Side-chain edits in an antibody Fv against a DUF4325 domain-containing protein

The starting design is an antibody Fv modelled against helices, strands and loops of a DUF4325 domain-containing protein from Actinomycetes. All structures and outcomes here are computed predictions, plausible but untested by experiment.

Target sequence: MTKVKRYAGSFAGDKDAAATLREEVLKPGLAKHRVVLLDFDGVELATQSFMHALLAQAVREDPASLEHIEFKNCNDDIQALIEIVVDYAQEDFAVEED

Starting design, numbered sequentially along each chain: VH: QVQLVQSGAEVKKPGASVKVSCKAFGYPIAHVYIHWVRQAPGQGLEWVGWISLDDGWTNYAQKFQGRVTMTRDTSISTAYMELSRLRSDDTAVYYCARKFKLIREIRIWGQGTMVTVSS VL: DIQMTQSPSSVSASVGDRVTIACRASESIYDDLNWYQQRPGKAPQLLIYAANKLRSGVPSRFSGSGSGTDFTLTINSLQPEDFATYYCQQDYMYDYTFGGGTKLEIK

Here is the predicted structure of the unmutated complex.
């Protein structure tokens, strides 16, 4: 379980922080076929650009990776944002397949 | 703005079946389980099971195994719960509830459907 | 199935009182414990998740504590809108289960 606040603070808006979290935690965990647990305790707000930088590339590279990601301690706004970003990443993948 | 709207109240006789619908409004609806929870008059909440809207995979409470069937129609964003061989103690309000697969908590509930089983 | 035992089944209290409700799981569920509030004629609403996290918009007079098998919901200064039924629920296993509920009534 990785605490997102350690990378991004209570307001997660920095795309570089998201990329660091993606490359140091998310991608290595997915490569080992582990469930990656991202803990949003203490994160009050996030931007779409942060969440996109964190999640979209991994989802587009391998949609099955969603089976190995779990989010914990998210407030309602952060959950809604994750759902939107995950949906857009899947939608883009589906369009490109045709 | 995600919302769950359930079908209307039902009155059934013992031995019959009932099929309750739960339509999801608002996007996205991908990566969602629909849970079903019932509540007999004056009683507590009882989990019935869930269905995955993505692949139709189901998980039923042991008490309901063999009597409950959950299905979905992704083209109209609707989940269904069918309960067969009804008896009077199946009289309850049946709720659907939406769970995003990647987050444990249920945060969005339907309005409930009253099912009354009487002779 | 993980059994959830909730106590008391009802509480009479006055506005301004402090109320504590207990929930016990039949085996360890770590912190995978939620609390719901249900007002008469309404669907349940998530109040507290992960044992002690308040849902957005929930007043700070509500708090949750515990881990493993023993959990507590506390309301520190009851308000008129808090008179409802409260349920604990485990989401540790795929087969979710609820406590029997605690009805909080005005004294």
């Amino acid at each position: 379980m990785t605490k997102v606040k350690r990378y991004a603070g209570s307001f997660a808006g920095d795309k570089d922080a998201a990329a660091t979290l993606r490359e140091e935690v998310l991608k290595p965990g997915l490569a080992k076929h582990r469930v990656v647990l991202l803990d949003f305790d203490g994160v009050e707000l996030a931007t779409q650009s942060f969440m996109h930088a964190l999640l979209a590339q991994a989802v587009r590279e391998d949609p099955a990776s969603l089976e190995h990601i779990e989010f914990k301690n998210c407030n309602d706004d952060i959950q809604a944002l994750i759902e939107i970003v995950v949906d857009y990443a899947q939608e883009d993948f589906a369009v490109e397949e045709d | 703005q995600v919302q769950l709207v359930q079908s209307g109240a039902e009155v059934k006789k013992p031995g019959a079946s009932v099929k309750v619908s739960c339509k999801a409004f608002g996007y996205p609806i991908a990566h969602v389980y629909i849970h079903w929870v019932r509540q007999a008059p004056g009683q507590g909440l009882e989990w019935v099971g869930w269905i995955s809207l993505d692949d139709g995979w189901t998980n039923y409470a042991q008490k309901f195994q063999g009597r409950v069937t959950m299905t979905r129609d992704t083209s109209i964003s609707t989940a269904y719960m069918e309960l067969s061989r009804l008896r009077s103690d199946d009289t309850a309000v049946y709720y659907c509830a939406r769970k995003f697969k990647l987050i444990r908590e249920i945060r969005i509930w339907g309005q409930g459907t009253m099912v009354t089983v009487s002779s | 199935d993980i059994q959830m035992t909730q106590s008391p089944s009802s509480v009479s209290a006055s506005v301004g009182d402090r109320v504590t409700i207990a929930c016990r799981a039949s085996e360890s569920i770590y912190d995978d414990l939620n609390w719901y509030q249900q007002r008469p004629g309404k669907a349940p609403q998530l109040l507290i998740y992960a044992a002690n996290k308040l849902r957005s918009g929930v007043p700070s007079r509500f708090s949750g504590s515990g881990s493993g098998t023993d959990f507590t919901l506390t309301i520190n200064s009851l308000q008129p809108e808090d008179f409802a039924t409260y349920y604990c629920q485990q989401d540790y296993m795929y087969d979710y289960t609820f406590g029997g509920g605690t009805k909080l009534e005005i004294k």

The third heavy-chain loop, CDR-H3, supplies the core. Heavy-chain F100, L102 and I103 lie against a patch that includes target L66, F71, Q79 and I82, while heavy-chain R98, R104 and R107 form salt bridges with target E83, E70 and D76, respectively. In CDR-H1, P28 rests on target D87 and H31 on target L66. Light-chain D31 and D32 pair with target K72, light-chain K53 and R55 pair with target D41 and D76, and light-chain Y49 covers target N73 and C74.

Q: Does the heavy-chain A30R variant improve predicted binding to the target?

A: Yes, the model shows an improvement. Alanine at this CDR-H1 position only grazes target D87, whereas arginine has the reach and positive charge to form a salt bridge with it. That probably outweighs the loss of packing between heavy-chain R107 and target Q79. This variant becomes the working design.

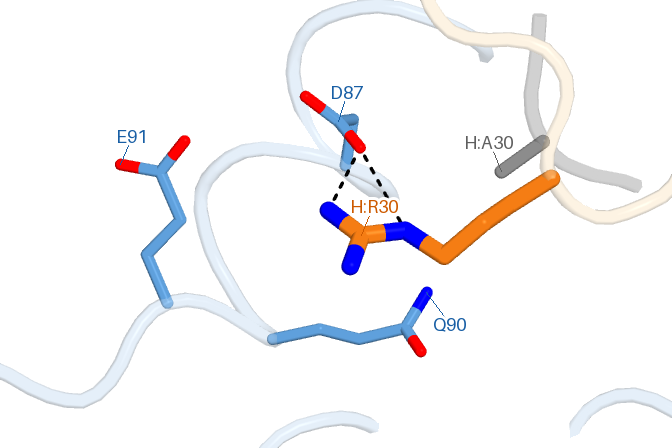
Heavy-chain A30R beside target D87, Q90 and E91, with the old side chain gray, the new one orange and target residues blue. Here and below, any dashes link polar atoms that lie close in one sampled model; some don't hold up in repeat predictions, and the text doesn't count them.

Q: What's the computed binding verdict on heavy-chain F100D+R104Q?

A: Unfavorable: much weaker predicted binding, with no reliable placement on the target. Heavy-chain F100 normally lies against target Q79, I82 and E83, and aspartate would put a negative charge near that glutamate. R104Q removes the charge that pairs with target E70. Either could hurt, and this variant cannot separate them.

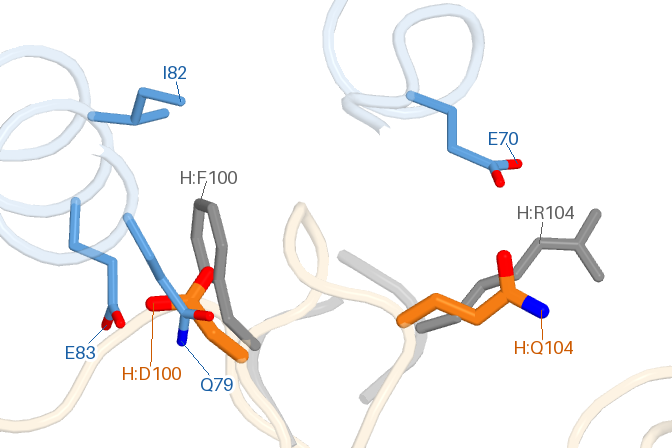
Heavy-chain F100D+R104Q laid onto the earlier design's pose, with target E70, Q79, I82 and E83.

Q: Does heavy-chain H31Y+R107K reduce the binder's modelled affinity?

A: Yes, modelled affinity drops sharply, and the complex has no dependable structure. In the working design, heavy-chain H31 touches target L66 and hydrogen-bonds to target Q90. Heavy-chain R107 pairs with target D76 and hydrogen-bonds to target Q79 and the backbone of target C74 and N75. With both sites altered, this result alone blames neither.

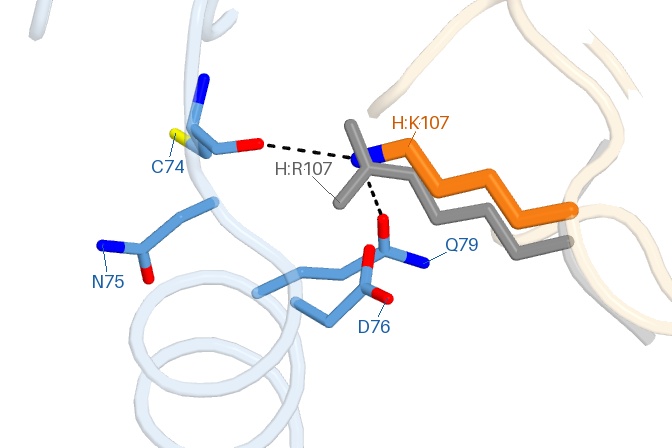
Heavy-chain R107K with target C74, N75, D76 and Q79.

Q: Is heavy-chain R107N expected to retain, exceed or fall short of the working design's binding?

A: It is expected to fall far short, and no clear binding mode emerges. Asparagine can donate hydrogen bonds, but it is short and neutral. It cannot keep the salt bridge to target D76 and probably cannot span arginine's other partners.

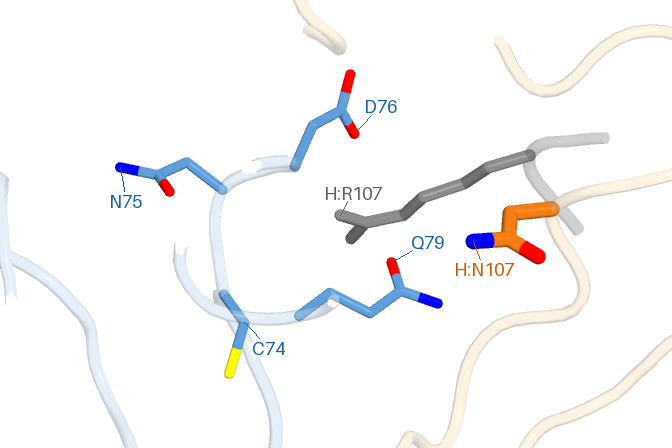
Heavy-chain R107N with target C74, N75, D76 and Q79.

Q: Could heavy-chain R98H + light-chain Y49W give a tighter predicted hold?

A: No, the predicted hold is far looser, and the binder's position is uncertain. Histidine, shorter and mostly neutral, is unlikely to keep the salt bridge to target E83. Tryptophan puts a larger ring, with no hydroxyl, where tyrosine covers target N73 and hydrogen-bonds to the backbone of target C74. Each edit's share is unknown.

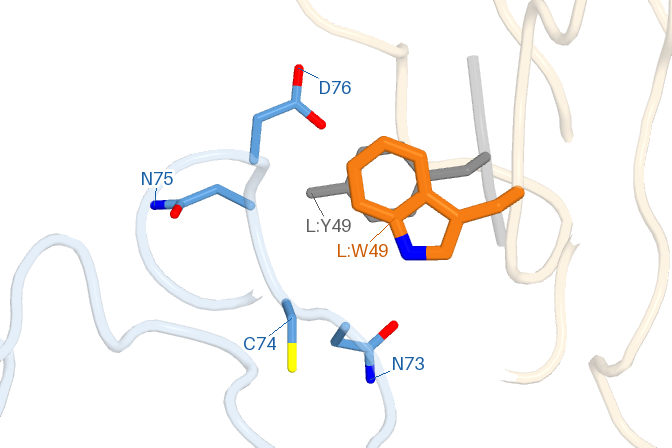
Light-chain Y49W with target N73, C74, N75 and D76.

Q: Does heavy-chain K101R represent an improvement in computed binding?

A: No, it is a large computed regression. The lysine has no steady partner on the target, while arginine rests against target E67. Heavy-chain R30 and R107 also gain packing on target Q90 and Q79, respectively. These added contacts do not explain the decline.

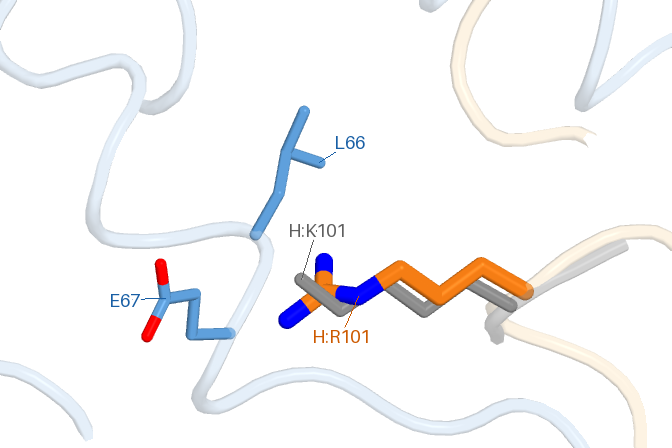
Heavy-chain K101R near target L66 and E67.

Q: What's the model's binding verdict on heavy-chain H31F+L102F?

A: Unfavorable: binding is predicted to be much weaker. Heavy-chain F31 touches target L66, V86 and Q90 but gives up histidine's hydrogen bond to Q90. Heavy-chain F102 keeps leucine's contacts with target L66 and F71. Elsewhere, heavy-chain K101 gains a salt bridge to target E67, and heavy-chain R30 leans on target Q90. The lost hydrogen bond or the extra bulk may be responsible, but neither edit is isolated.

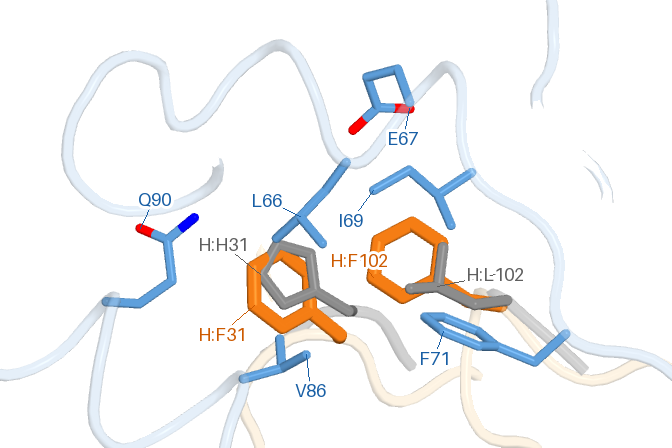
Heavy-chain H31F+L102F with target L66, E67, F71, V86 and Q90.

Q: Does heavy-chain R107K on its own reduce predicted affinity?

A: Yes, predicted affinity falls steeply, with no convincing bound arrangement. This edit alone could therefore account for the H31Y+R107K result. Lysine keeps the positive charge, so the site apparently also needs arginine's flat guanidinium group, which offers hydrogen bonds across a wider span.

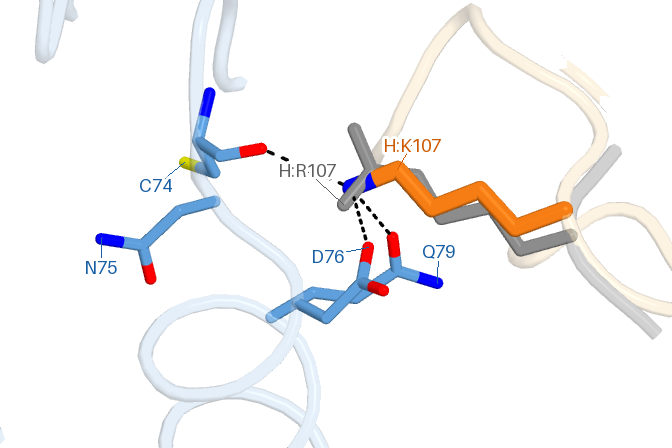
Heavy-chain R107K beside target C74, N75, D76 and Q79.

Q: Does heavy-chain R30E retain, exceed or fall short of the working design's modelled binding?

A: It falls far short in the model, which cannot place it with confidence. Glutamate reverses the charge facing target D87, probably turning attraction into repulsion on an acidic stretch of helix.

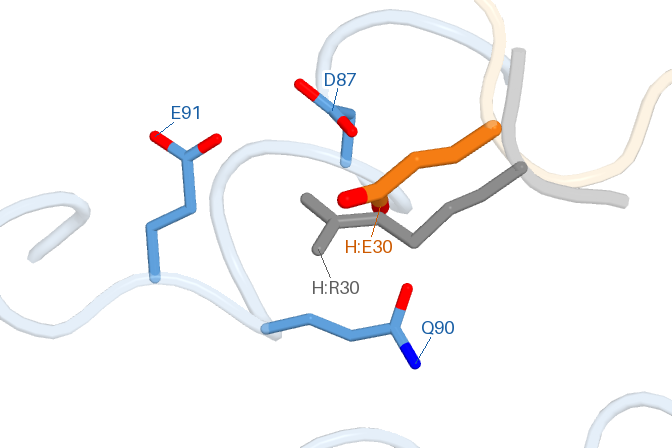
Heavy-chain R30E with target D87, Q90 and E91.

Q: Could heavy-chain F100V tighten the binder's computed hold?

A: No, the computed hold is much looser, and no trustworthy pose results. Valine is hydrophobic too, but it probably cannot cover target Q79, I82 and E83 as the broad phenylalanine ring does. Losing that ring is costly even with heavy-chain R104 intact.

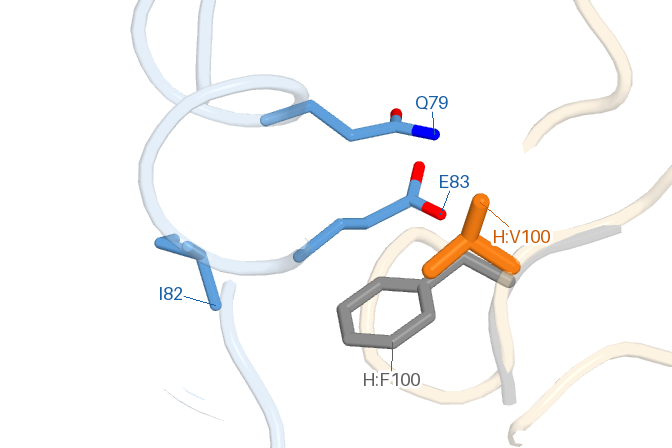
Heavy-chain F100V laid onto the earlier design's pose, with target Q79, I82 and E83.

Q: Does the light-chain Y49L variant improve expected binding?

A: No, a regression is expected. Leucine at this framework position merely brushes target N73, losing tyrosine's packing and its hydrogen bond to the backbone of target C74. Light-chain R55 also loses packing on target D76, although heavy-chain R107 regains it on target Q79. This target loop seems to suit a ring with a hydroxyl tip.

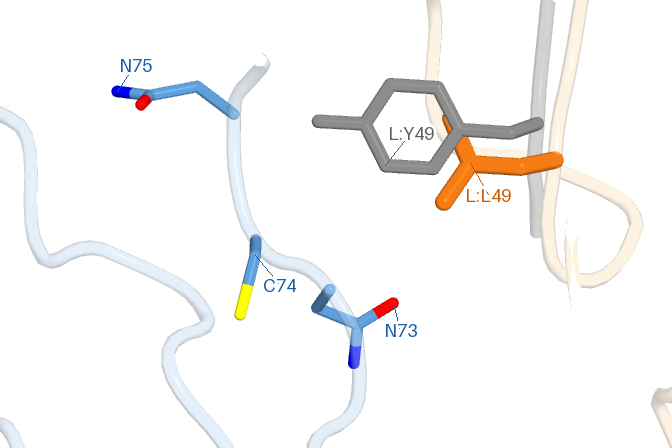
Light-chain Y49L with target N73, C74 and N75.

Q: What's the predicted binding verdict on light-chain D31N?

A: Unfavorable: weaker modelled binding. The CDR-L1 aspartate forms a salt bridge with target K72, which asparagine hardly touches. The two side chains are nearly the same size, so lost charge is the likely cause. Renewed packing of heavy-chain R107 on target Q79 does not compensate.

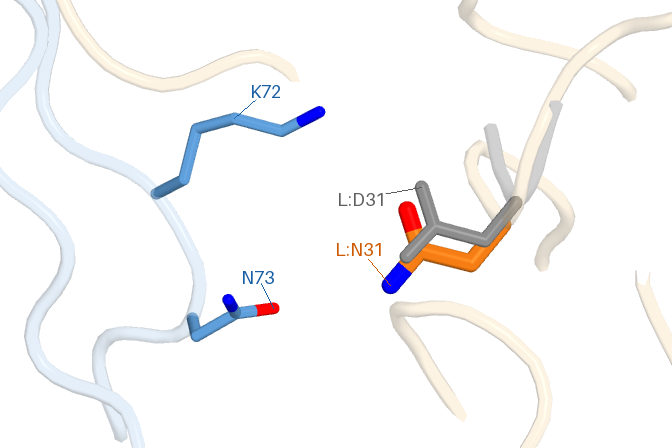
Light-chain D31N with target K72 and N73.

Q: Does heavy-chain H31N reduce computed affinity for the target?

A: No, computed affinity increases. Asparagine gives up the contact with target L66 but keeps the hydrogen bond to target Q90, while heavy-chain R30 and R107 gain packing on target Q90 and Q79. A smaller polar residue may let the loop settle more comfortably. H31N joins A30R in the working design.

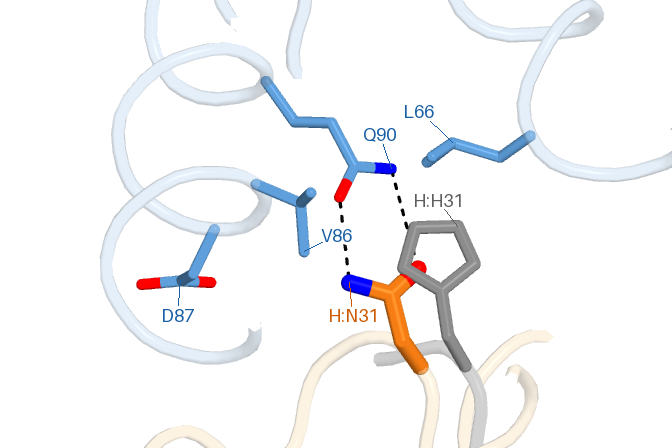
Heavy-chain H31N with target L66, V86, D87 and Q90.

Q: Is heavy-chain L102N predicted to retain, exceed or fall short of the working design's binding?

A: It is predicted to roughly retain it. Asparagine preserves the packing on target L66 and F71 and the backbone-to-backbone hydrogen bond with F71. It adds hydrogen bonds to the backbone of target L66 and I69, and heavy-chain F100 now reaches target F71. The cost of stripping water from an amide may cancel these gains. The working design keeps leucine.

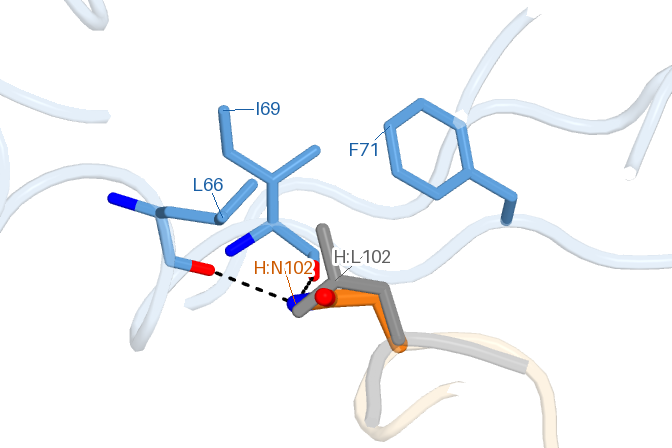
Heavy-chain L102N with target L66, I69 and F71.

Q: Could heavy-chain R30T+F100R give a tighter modelled hold?

A: No, the modelled hold is far looser, without a well-defined complex. Threonine cannot form the salt bridge to target D87. Arginine might seem a match for target E83, but it replaces the ring lying against hydrophobic target I82. Both edits may contribute.

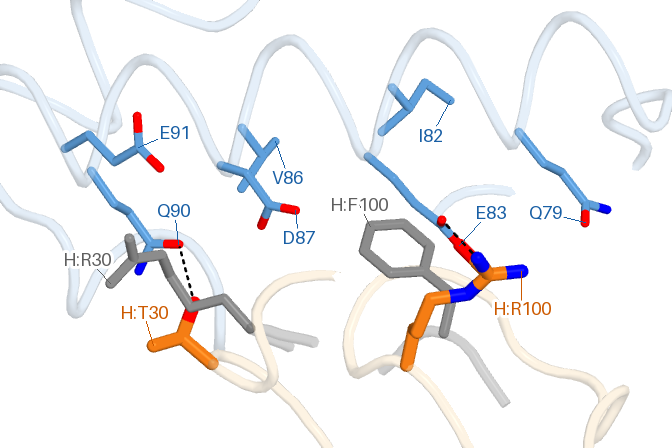
Heavy-chain R30T+F100R with target Q79, I82, E83, D87 and Q90.

Q: Does heavy-chain I29L+W57E represent an improvement in predicted binding?

A: Yes, an improvement is predicted. Neither position, in CDR-H1 and CDR-H2 respectively, makes steady contact with the target before or after, but heavy-chain P28 gains packing on target E83. A shift in loop shape is possible, though the contacts reveal little and neither edit can take sole credit. Both are carried forward.

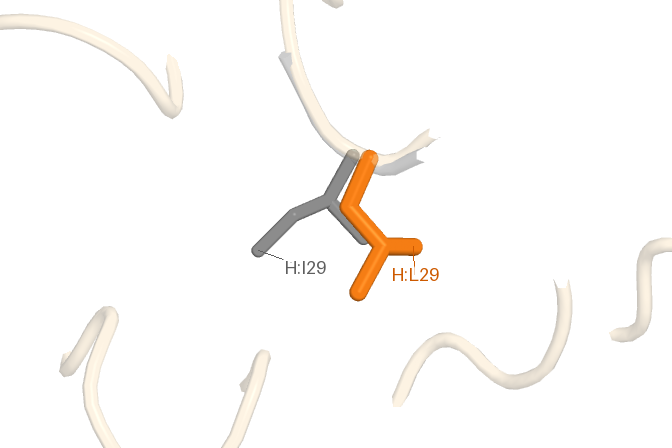
Heavy-chain I29L, with no target residue close enough to be drawn.

The best design overall is heavy-chain I29L+A30R+H31N+W57E. It ranks far above the start, and its interface is predicted with confidence.

Final design: VH: QVQLVQSGAEVKKPGASVKVSCKAFGYPLRNVYIHWVRQAPGQGLEWVGWISLDDGETNYAQKFQGRVTMTRDTSISTAYMELSRLRSDDTAVYYCARKFKLIREIRIWGQGTMVTVSS VL: DIQMTQSPSSVSASVGDRVTIACRASESIYDDLNWYQQRPGKAPQLLIYAANKLRSGVPSRFSGSGSGTDFTLTINSLQPEDFATYYCQQDYMYDYTFGGGTKLEIK

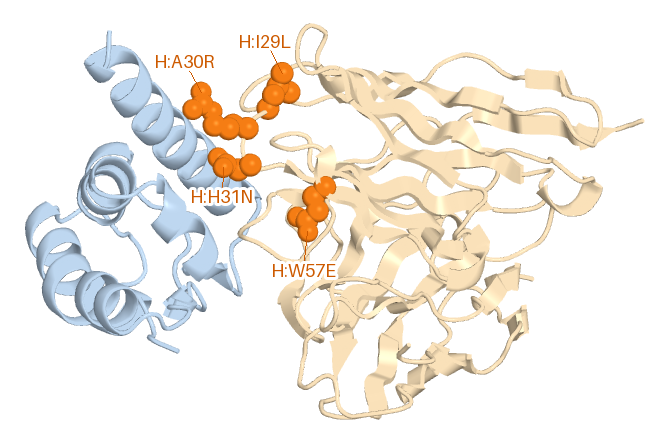
The whole final complex, with the target pale blue, the binder pale orange and side chains that differ from the start as orange spheres.

Taken together, the predictions favor a hydrophobic center surrounded by matched charges. They favor phenylalanine at heavy-chain 100 against target Q79, I82 and E83, arginine specifically at heavy-chain 107 for target D76 and the neighboring backbone, and arginine at heavy-chain 30 for target D87. Asparagine suits heavy-chain 31 beside target Q90, while heavy-chain 102 accepts leucine or asparagine. On the light chain, they prefer tyrosine at 49 and aspartate at 31, facing target C74 and K72. Heavy-chain R98 and R104 seem worth keeping for their salt bridges, although neither is edited alone.

The predictions argue against putting an acid opposite target D87, replacing the ring at heavy-chain 100, or assuming that lysine and arginine are interchangeable, whether at heavy-chain 101 or 107. Added contacts alone do not ensure stronger predicted binding.